Designing a minibinder against a Photorhabdus protein

A phenylalanine on a loop of the target sat among four side chains of the starting binder, with a second phenylalanine next door and glutamates close by. The target was a protein from Photorhabdus luminescens subsp. laumondii TTO1, and the binder was a helical design of 77 residues.

Target sequence: MKQKLFGQPYDESNPEWILKGYFDVMYQKGKNYFYDVIENIIKRHGFSTDGAYCNFPDMNSFFEEEHFEGVEFTWGYPPEQAPTIIVSEATCFKYVKLACEKYLQLHPEDTEQVKSLLVQLP

Starting binder: NKEKEKEETLEKLIEFAKDMSPEFRVVLKSYSELPKNSKYSKKGIRRKDALVKWAKEEGKDAEYAEKLLDEYMELKQ

Predicted starting complex, target first:
């Protein structure tokens, strides 16, 4: 049985459910993967896998699709058609914190490492 | 080791890019600077697709370019 940080069913009346789905996928990929996700988001680098995508804007990018404000999350496949939301950085980091707190409830043995990430959050 | 192999793969890509357009070289640099695990990201796919397309349009070995682009991203992780 696979545990999840937030878990289905998601309340789809709140479009932020897409972020819960994103972090659940990343958690299921393993501990090292989950830590890499958090570290990359702190650096304002997106972190994606097949079926869960996070992208930060780049206003200097050659590609106009990257000229947006906020942080983009997509849950599902293919990414061009899957549920997508753009949230503020504040909302993004709110969910990073919630994901880390849920992780701690499941993995209290990792407290020191998770706290070292939490102090880096804005 | 993986870091040395990654650098060697990037050097091959830079050599491939010497006779390509300035846009190709700009996008290749951008691709090389993507964070690890960008293989699946929209940014990674977008850049790789553009680079491969431009290689085909110039009549170069686009399969070789795609292989190197994939290898670089794999070695980054």
């Amino acid at each position: 049985m696979k545990q999840k940080l937030f878990g289905q069913p998601y309340d789809e009346s709140n479009p932020e459910w897409i972020l819960k789905g994103y972090f659940d996928v990343m958690y299921q990929k393993g501990k090292n993967y989950f830590y890499d996700v958090i570290e990359n988001i702190i650096k304002r680098h997106g972190f994606s896998t097949d079926g869960a995508y996070c992208n930060f804007p780049d206003m200097n990018s050659f590609f106009e699709e990257e000229h947006f404000e906020g942080v983009e999350f997509t849950w599902g496949y293919p990414p061009e058609q899957a549920p997508t939301i753009i949230v503020s950085e504040a909302t993004c980091f709110k969910y990073v914190k919630l994901a880390c707190e849920k992780y701690l409830q499941l993995h209290p043995e990792d407290t020191e490492q998770v706290k070292s990430l939490l102090v880096q959050l804005p | 080791n993986k870091e040395k192999e990654k650098e060697e793969t990037l050097e091959k890509l830079i050599e491939f890019a010497k006779d390509m357009s300035p846009e190709f070289r700009v996008v290749l640099k951008s691709y090389s600077e993507l964070p690890k695990n960008s293989k699946y990201s929209k940014k990674g796919i977008r850049r790789k697709d553009a680079l491969v397309k431009w290689a085909k349009e110039e009549g170069k070995d686009a399969e070789y370019a795609e292989k190197l682009l994939d290898e670089y991203m794999e070695l980054k992780q």

All structures and binding effects here were computed, not measured. Each design mutated the baseline, meaning the best binder so far.

1. The first design changed tyrosine 40 to isoleucine, lysine 43 to arginine and arginine 47 to alanine. On the target, the tyrosine had touched Thr49 and Asp50, the lysine Phe56 and Glu66, and the arginine Ser61, Phe63 and Glu66. With these mutations, predicted engagement was severely impaired. No reliable pose emerged, and no single mutation could be blamed.

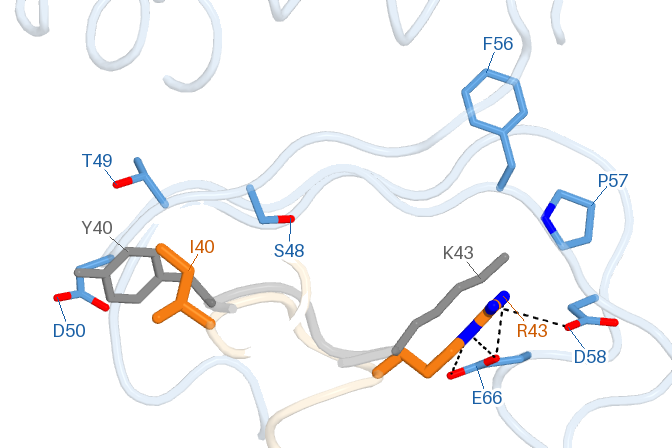
Lysine 43 to arginine and tyrosine 40 to isoleucine near target Thr49, Asp50, Phe56 and Glu66, with old side chains gray, new ones orange and target residues blue. These views use one predicted model apiece and draw its polar contacts as dashes; the discussion ignores those that don't recur across predictions.

2. Next came arginine 46 to tyrosine, in the binder's third helix. The arginine had rested against target Phe63 and Glu65 and formed a salt bridge with Glu66. The takeaway: modelled binding deteriorated sharply. The binder could not be placed with confidence, perhaps because this baseline depended on that charge pair.

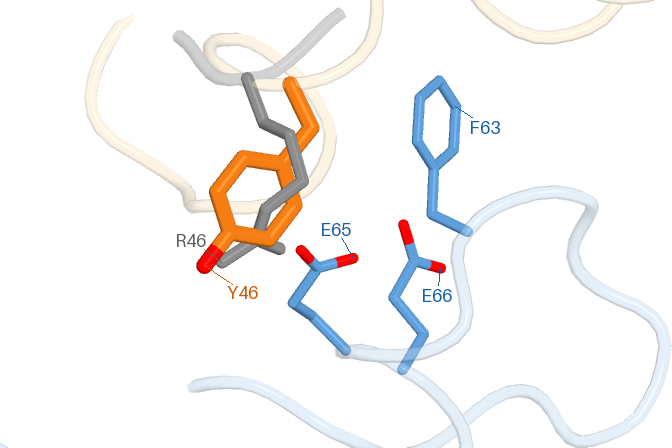
Arginine 46 to tyrosine beside target Phe63, Glu65 and Glu66.

3. This design combined lysine 42 to proline, arginine 46 to glutamate and arginine 47 to isoleucine. The lysine had paired with target Glu72, and both arginines with Glu66. The binder was predicted to underperform the baseline badly, and its position was uncertain. Lost charge pairing or a proline-strained helix could have been responsible.

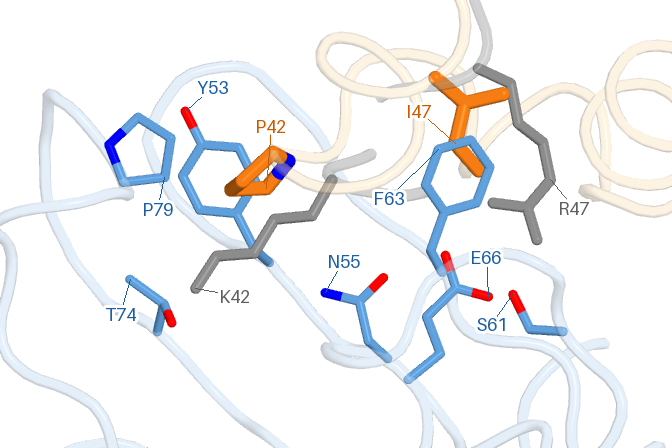
Lysine 42 to proline and arginine 47 to isoleucine, overlaid on the baseline pose near target Phe63, Glu66 and Thr74.

4. Here the mutations were lysine 36 to arginine, tyrosine 40 to phenylalanine and arginine 47 to leucine. The lysine had paired with target Asp36, the tyrosine had lain against Thr49 and Asp50, and the arginine had bridged to Glu66. As a result of the mutations, computed affinity fell steeply. There was no dependable pose to explain why.

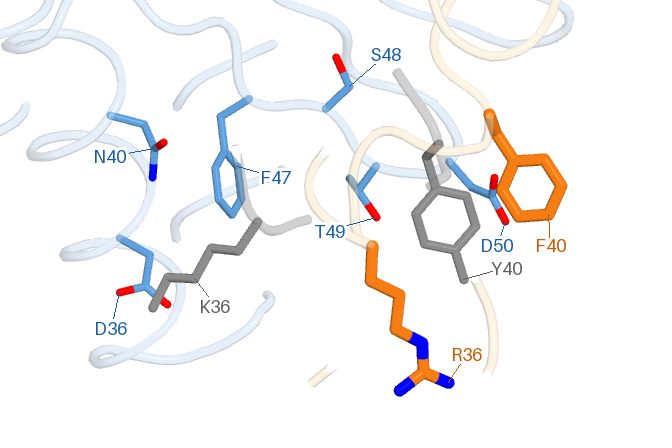
Tyrosine 40 to phenylalanine and lysine 36 to arginine near target Asp36, Thr49 and Asp50.

5. Tyrosine 40 to phenylalanine returned, alongside valine 26 to leucine and alanine 65 to valine. Only the tyrosine, in a loop, had made steady target contact. Once the binder took these on, expected engagement was enhanced, and all three entered the baseline. The phenylalanine still lay against target Thr49 and Asp50, suggesting the hydroxyl was dispensable. The leucine grazed Phe62, and the new valine made no lasting contact. Credit could not be divided among them.

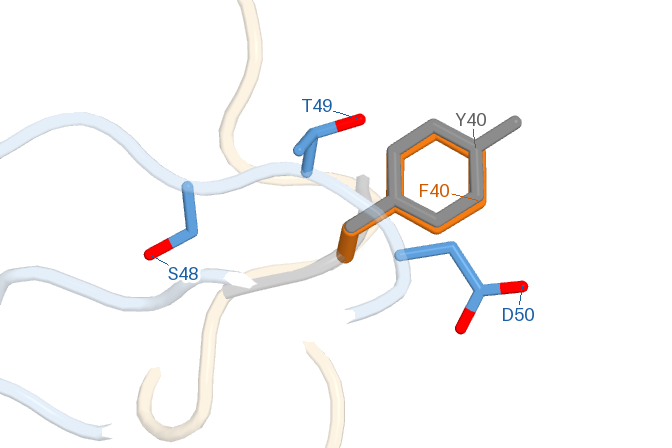
Tyrosine 40 to phenylalanine beside target Ser48, Thr49 and Asp50.

6. Arginine 46 to tyrosine was tried on this baseline, where the arginine met target Phe63 and Glu66. The upshot: predicted binding deteriorated greatly. The ring lay against Phe63, Glu65 and Glu66, and binder Lys43 gained a salt bridge to Glu66. However, binder Lys42 lost its hydrogen bond to target Thr74, and binder Glu23 left target Phe62, so the cost may have arisen partly elsewhere.

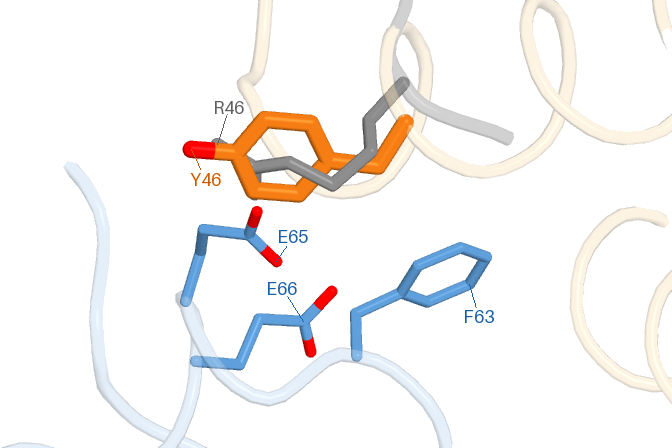
Arginine 46 to tyrosine with target Phe63, Glu65 and Glu66.

7. The next design changed proline 35 to aspartate, serine 41 to alanine and arginine 47 to glutamate. The proline had touched target His45, the serine had brushed Ser48 and Asn55, and the arginine had engaged Ser61, Phe63 and Glu66. In the model, this binder fell far short of the baseline. The aspartate and alanine made only glancing contacts, while the glutamate sat near target Glu66. Repulsion was a plausible cause, though not an isolated one.

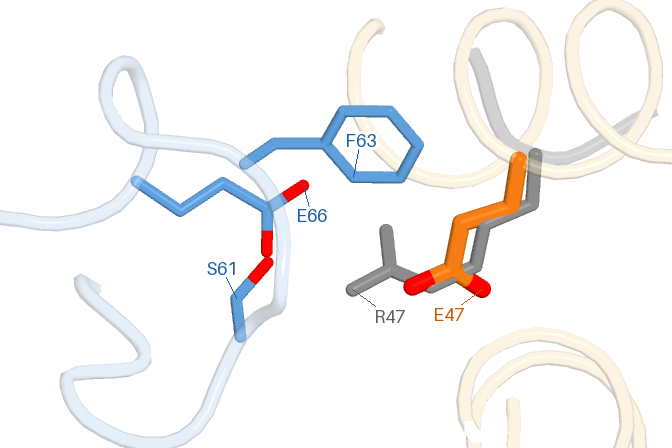
Arginine 47 to glutamate near target Ser61, Phe63 and Glu66.

8. Lysine 67 to glutamate reversed a charge in the fourth helix, at a position without steady target contact. After this mutation, predicted affinity held, and the baseline stayed. The glutamate also lay away from the target, which probably explained the indifference.

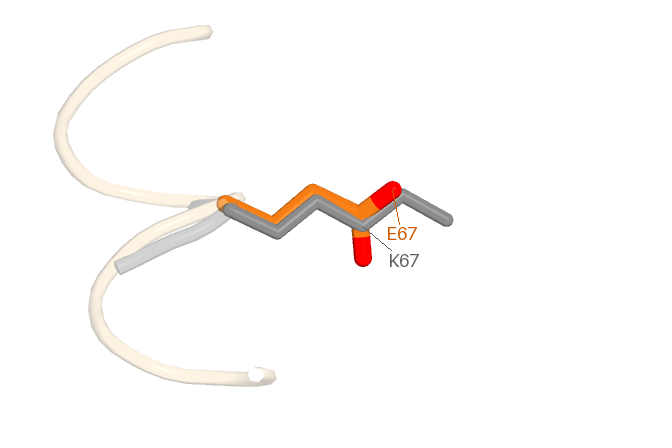
Lysine 67 to glutamate, with no target residue close enough to draw.

9. Arginine 46 to methionine replaced the side chain that met target Phe63 and paired with Glu66. With methionine there, modelled engagement was heavily impaired. No trustworthy pose remained, suggesting that a flexible, neutral chain could not stand in for arginine here.

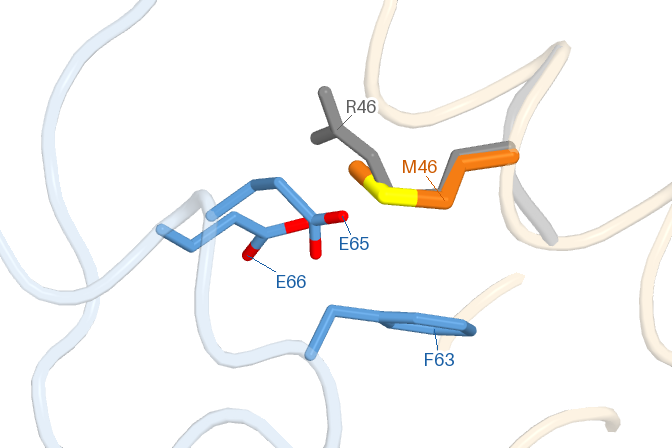
Arginine 46 to methionine beside target Phe63, Glu65 and Glu66.

10. Phenylalanine 40 to proline altered the loop residue lying on target Thr49 and Asp50. The takeaway: computed binding held steady, and the baseline kept phenylalanine. Proline touched the same residues, so this patch apparently did not require an aromatic ring.

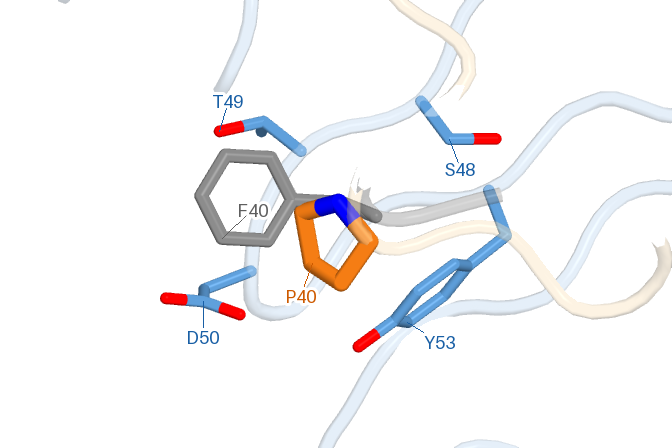
Phenylalanine 40 to proline near target Ser48, Thr49, Asp50 and Tyr53.

11. Glycine 44 to threonine added a side chain in the third helix, where the glycine had no steady target contact. This binder was predicted to outbind the baseline, and replaced it. The threonine made no steady contact either, although binder Phe40 now reached target Ser48. Contacts explained little, but replacing a flexible glycine may have steadied the helix.

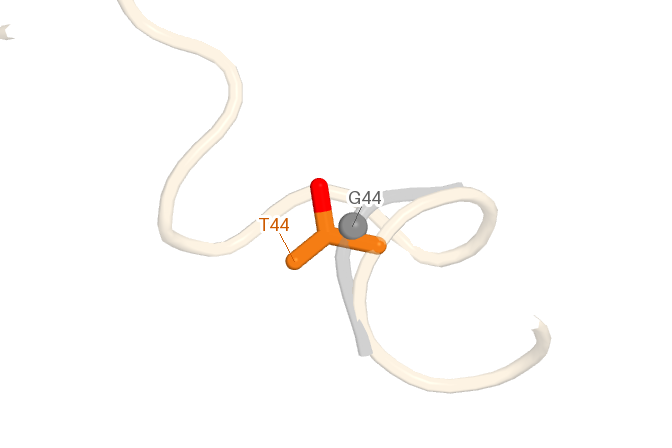
Glycine 44 to threonine, with no target residue close enough to draw.

12. Glutamate 23 to methionine, valine 27 to tyrosine and asparagine 37 to tryptophan came together. The glutamate had touched target Phe62, the valine Phe62 and Phe63, and the asparagine Phe47. As a result of these mutations, expected affinity decreased sharply. The new residues kept those contacts and added others, but binder Lys43 and Arg47 lost their respective hydrogen bonds to target Phe56 and Ser61. The added bulk may have shifted the third helix.

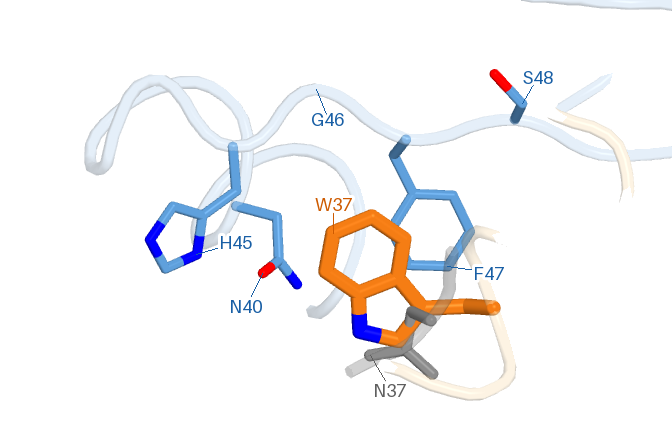
Asparagine 37 to tryptophan near target His45 and Phe47.

13. Arginine 47 to tyrosine was tested alone. The arginine had hydrogen-bonded to target Ser61, leaned on Phe63 and paired with Glu66. With this mutation, predicted engagement was greatly impaired. The tyrosine still touched Phe63 and hydrogen-bonded to Glu66, but that apparently could not replace the salt bridge and the bond to Ser61.

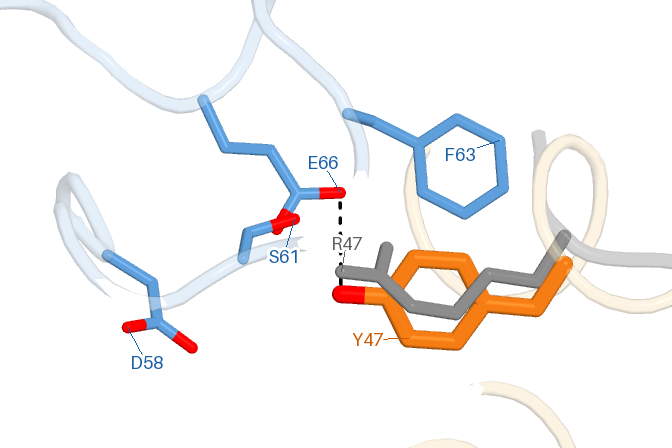
Arginine 47 to tyrosine near target Ser61, Phe63 and Glu66.

14. This design changed phenylalanine 40 to aspartate, lysine 42 to threonine and arginine 47 to lysine. The ring had covered target Ser48, Thr49 and Asp50, while the lysine and arginine had paired with Glu72 and Glu66, respectively. The upshot: modelled binding deteriorated severely, leaving no credible pose. An acid near Asp50, a missing partner for Glu72 or lysine's shorter reach could each have contributed.

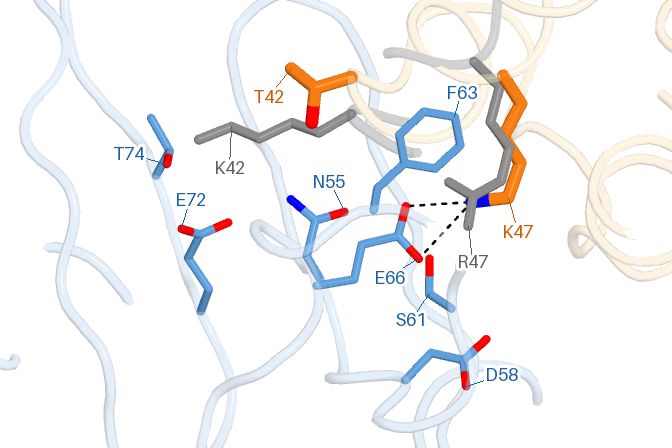
Lysine 42 to threonine and arginine 47 to lysine near target Phe63, Glu66, Glu72 and Thr74.

15. Arginine 46 to tyrosine came up again, with the arginine touching target Phe63 and Glu65 and bridging to Glu66. The binder was predicted to outbind the baseline, and the mutation was kept. The ring lay against all three residues, while binder Lys43 paired with Glu66 and hydrogen-bonded to target Asn55. Design 6 had the same ring contacts and new salt bridge, but here binder Lys42 kept its bond to target Thr74, and binder Glu23 stayed on target Phe62. Only the binder's Thr44 distinguished the two sequences, so it probably helped the helix accommodate the ring.

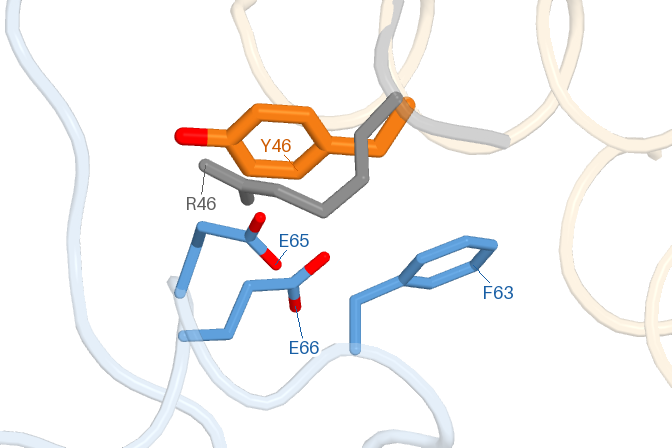
Arginine 46 to tyrosine near target Phe63, Glu65 and Glu66.

16. Lysine 42 to tyrosine replaced a residue that touched target Tyr53, hydrogen-bonded to Thr74 and paired with Glu72. As a result, computed affinity dropped steeply, and the baseline stood. No convincing pose was found, plausibly because a bulky neutral ring could not serve as Glu72's partner.

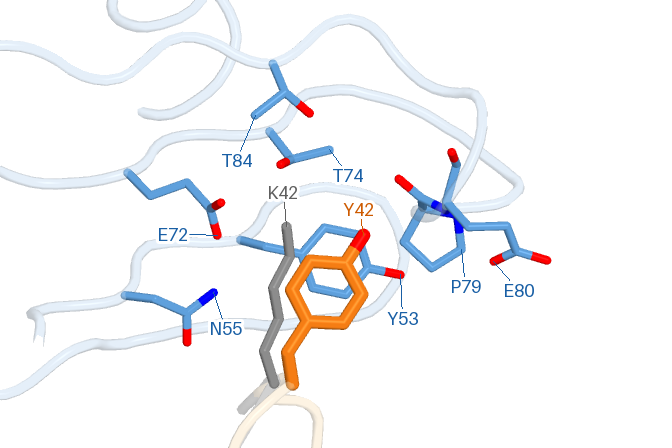
Lysine 42 to tyrosine near target Tyr53, Glu72 and Thr74.

The best binder was design 15, which carried valine 26 to leucine, tyrosine 40 to phenylalanine, glycine 44 to threonine, arginine 46 to tyrosine and alanine 65 to valine. It was predicted to bind far better than the start, with a confidently modelled interface.

Final binder: NKEKEKEETLEKLIEFAKDMSPEFRLVLKSYSELPKNSKFSKKTIYRKDALVKWAKEEGKDAEYVEKLLDEYMELKQ

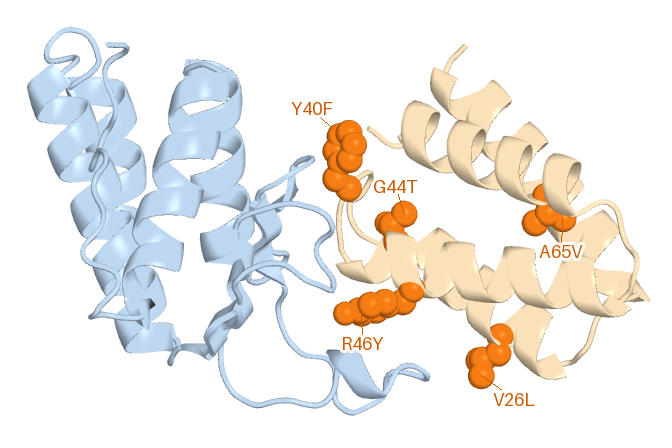
The final complex, with the target pale blue, the binder pale orange and side chains that differ from the start as orange spheres.

So what did this target want? The predictions favored positive side chains along the binder's third helix: Lys42 for target Glu72 and Thr74, and Lys43 and Arg47 for target Glu66. They also favored covering the target's paired phenylalanines, with binder Glu23, Val27 and Trp54 on Phe62, and binder Val27, Tyr46, Arg47 and Ala50 on Phe63, although positions 50 and 54 were never varied. Binder position 40 accepted either phenylalanine or proline as a packing residue. Position 46 preferred tyrosine only once threonine had replaced glycine at 44, and otherwise did best with arginine. The predictions argued against removing the positive charge at 42 or 47 and, less certainly because those mutations came in groups, against facing the target's acids with acids or adding bulk at 23, 27 and 37 together.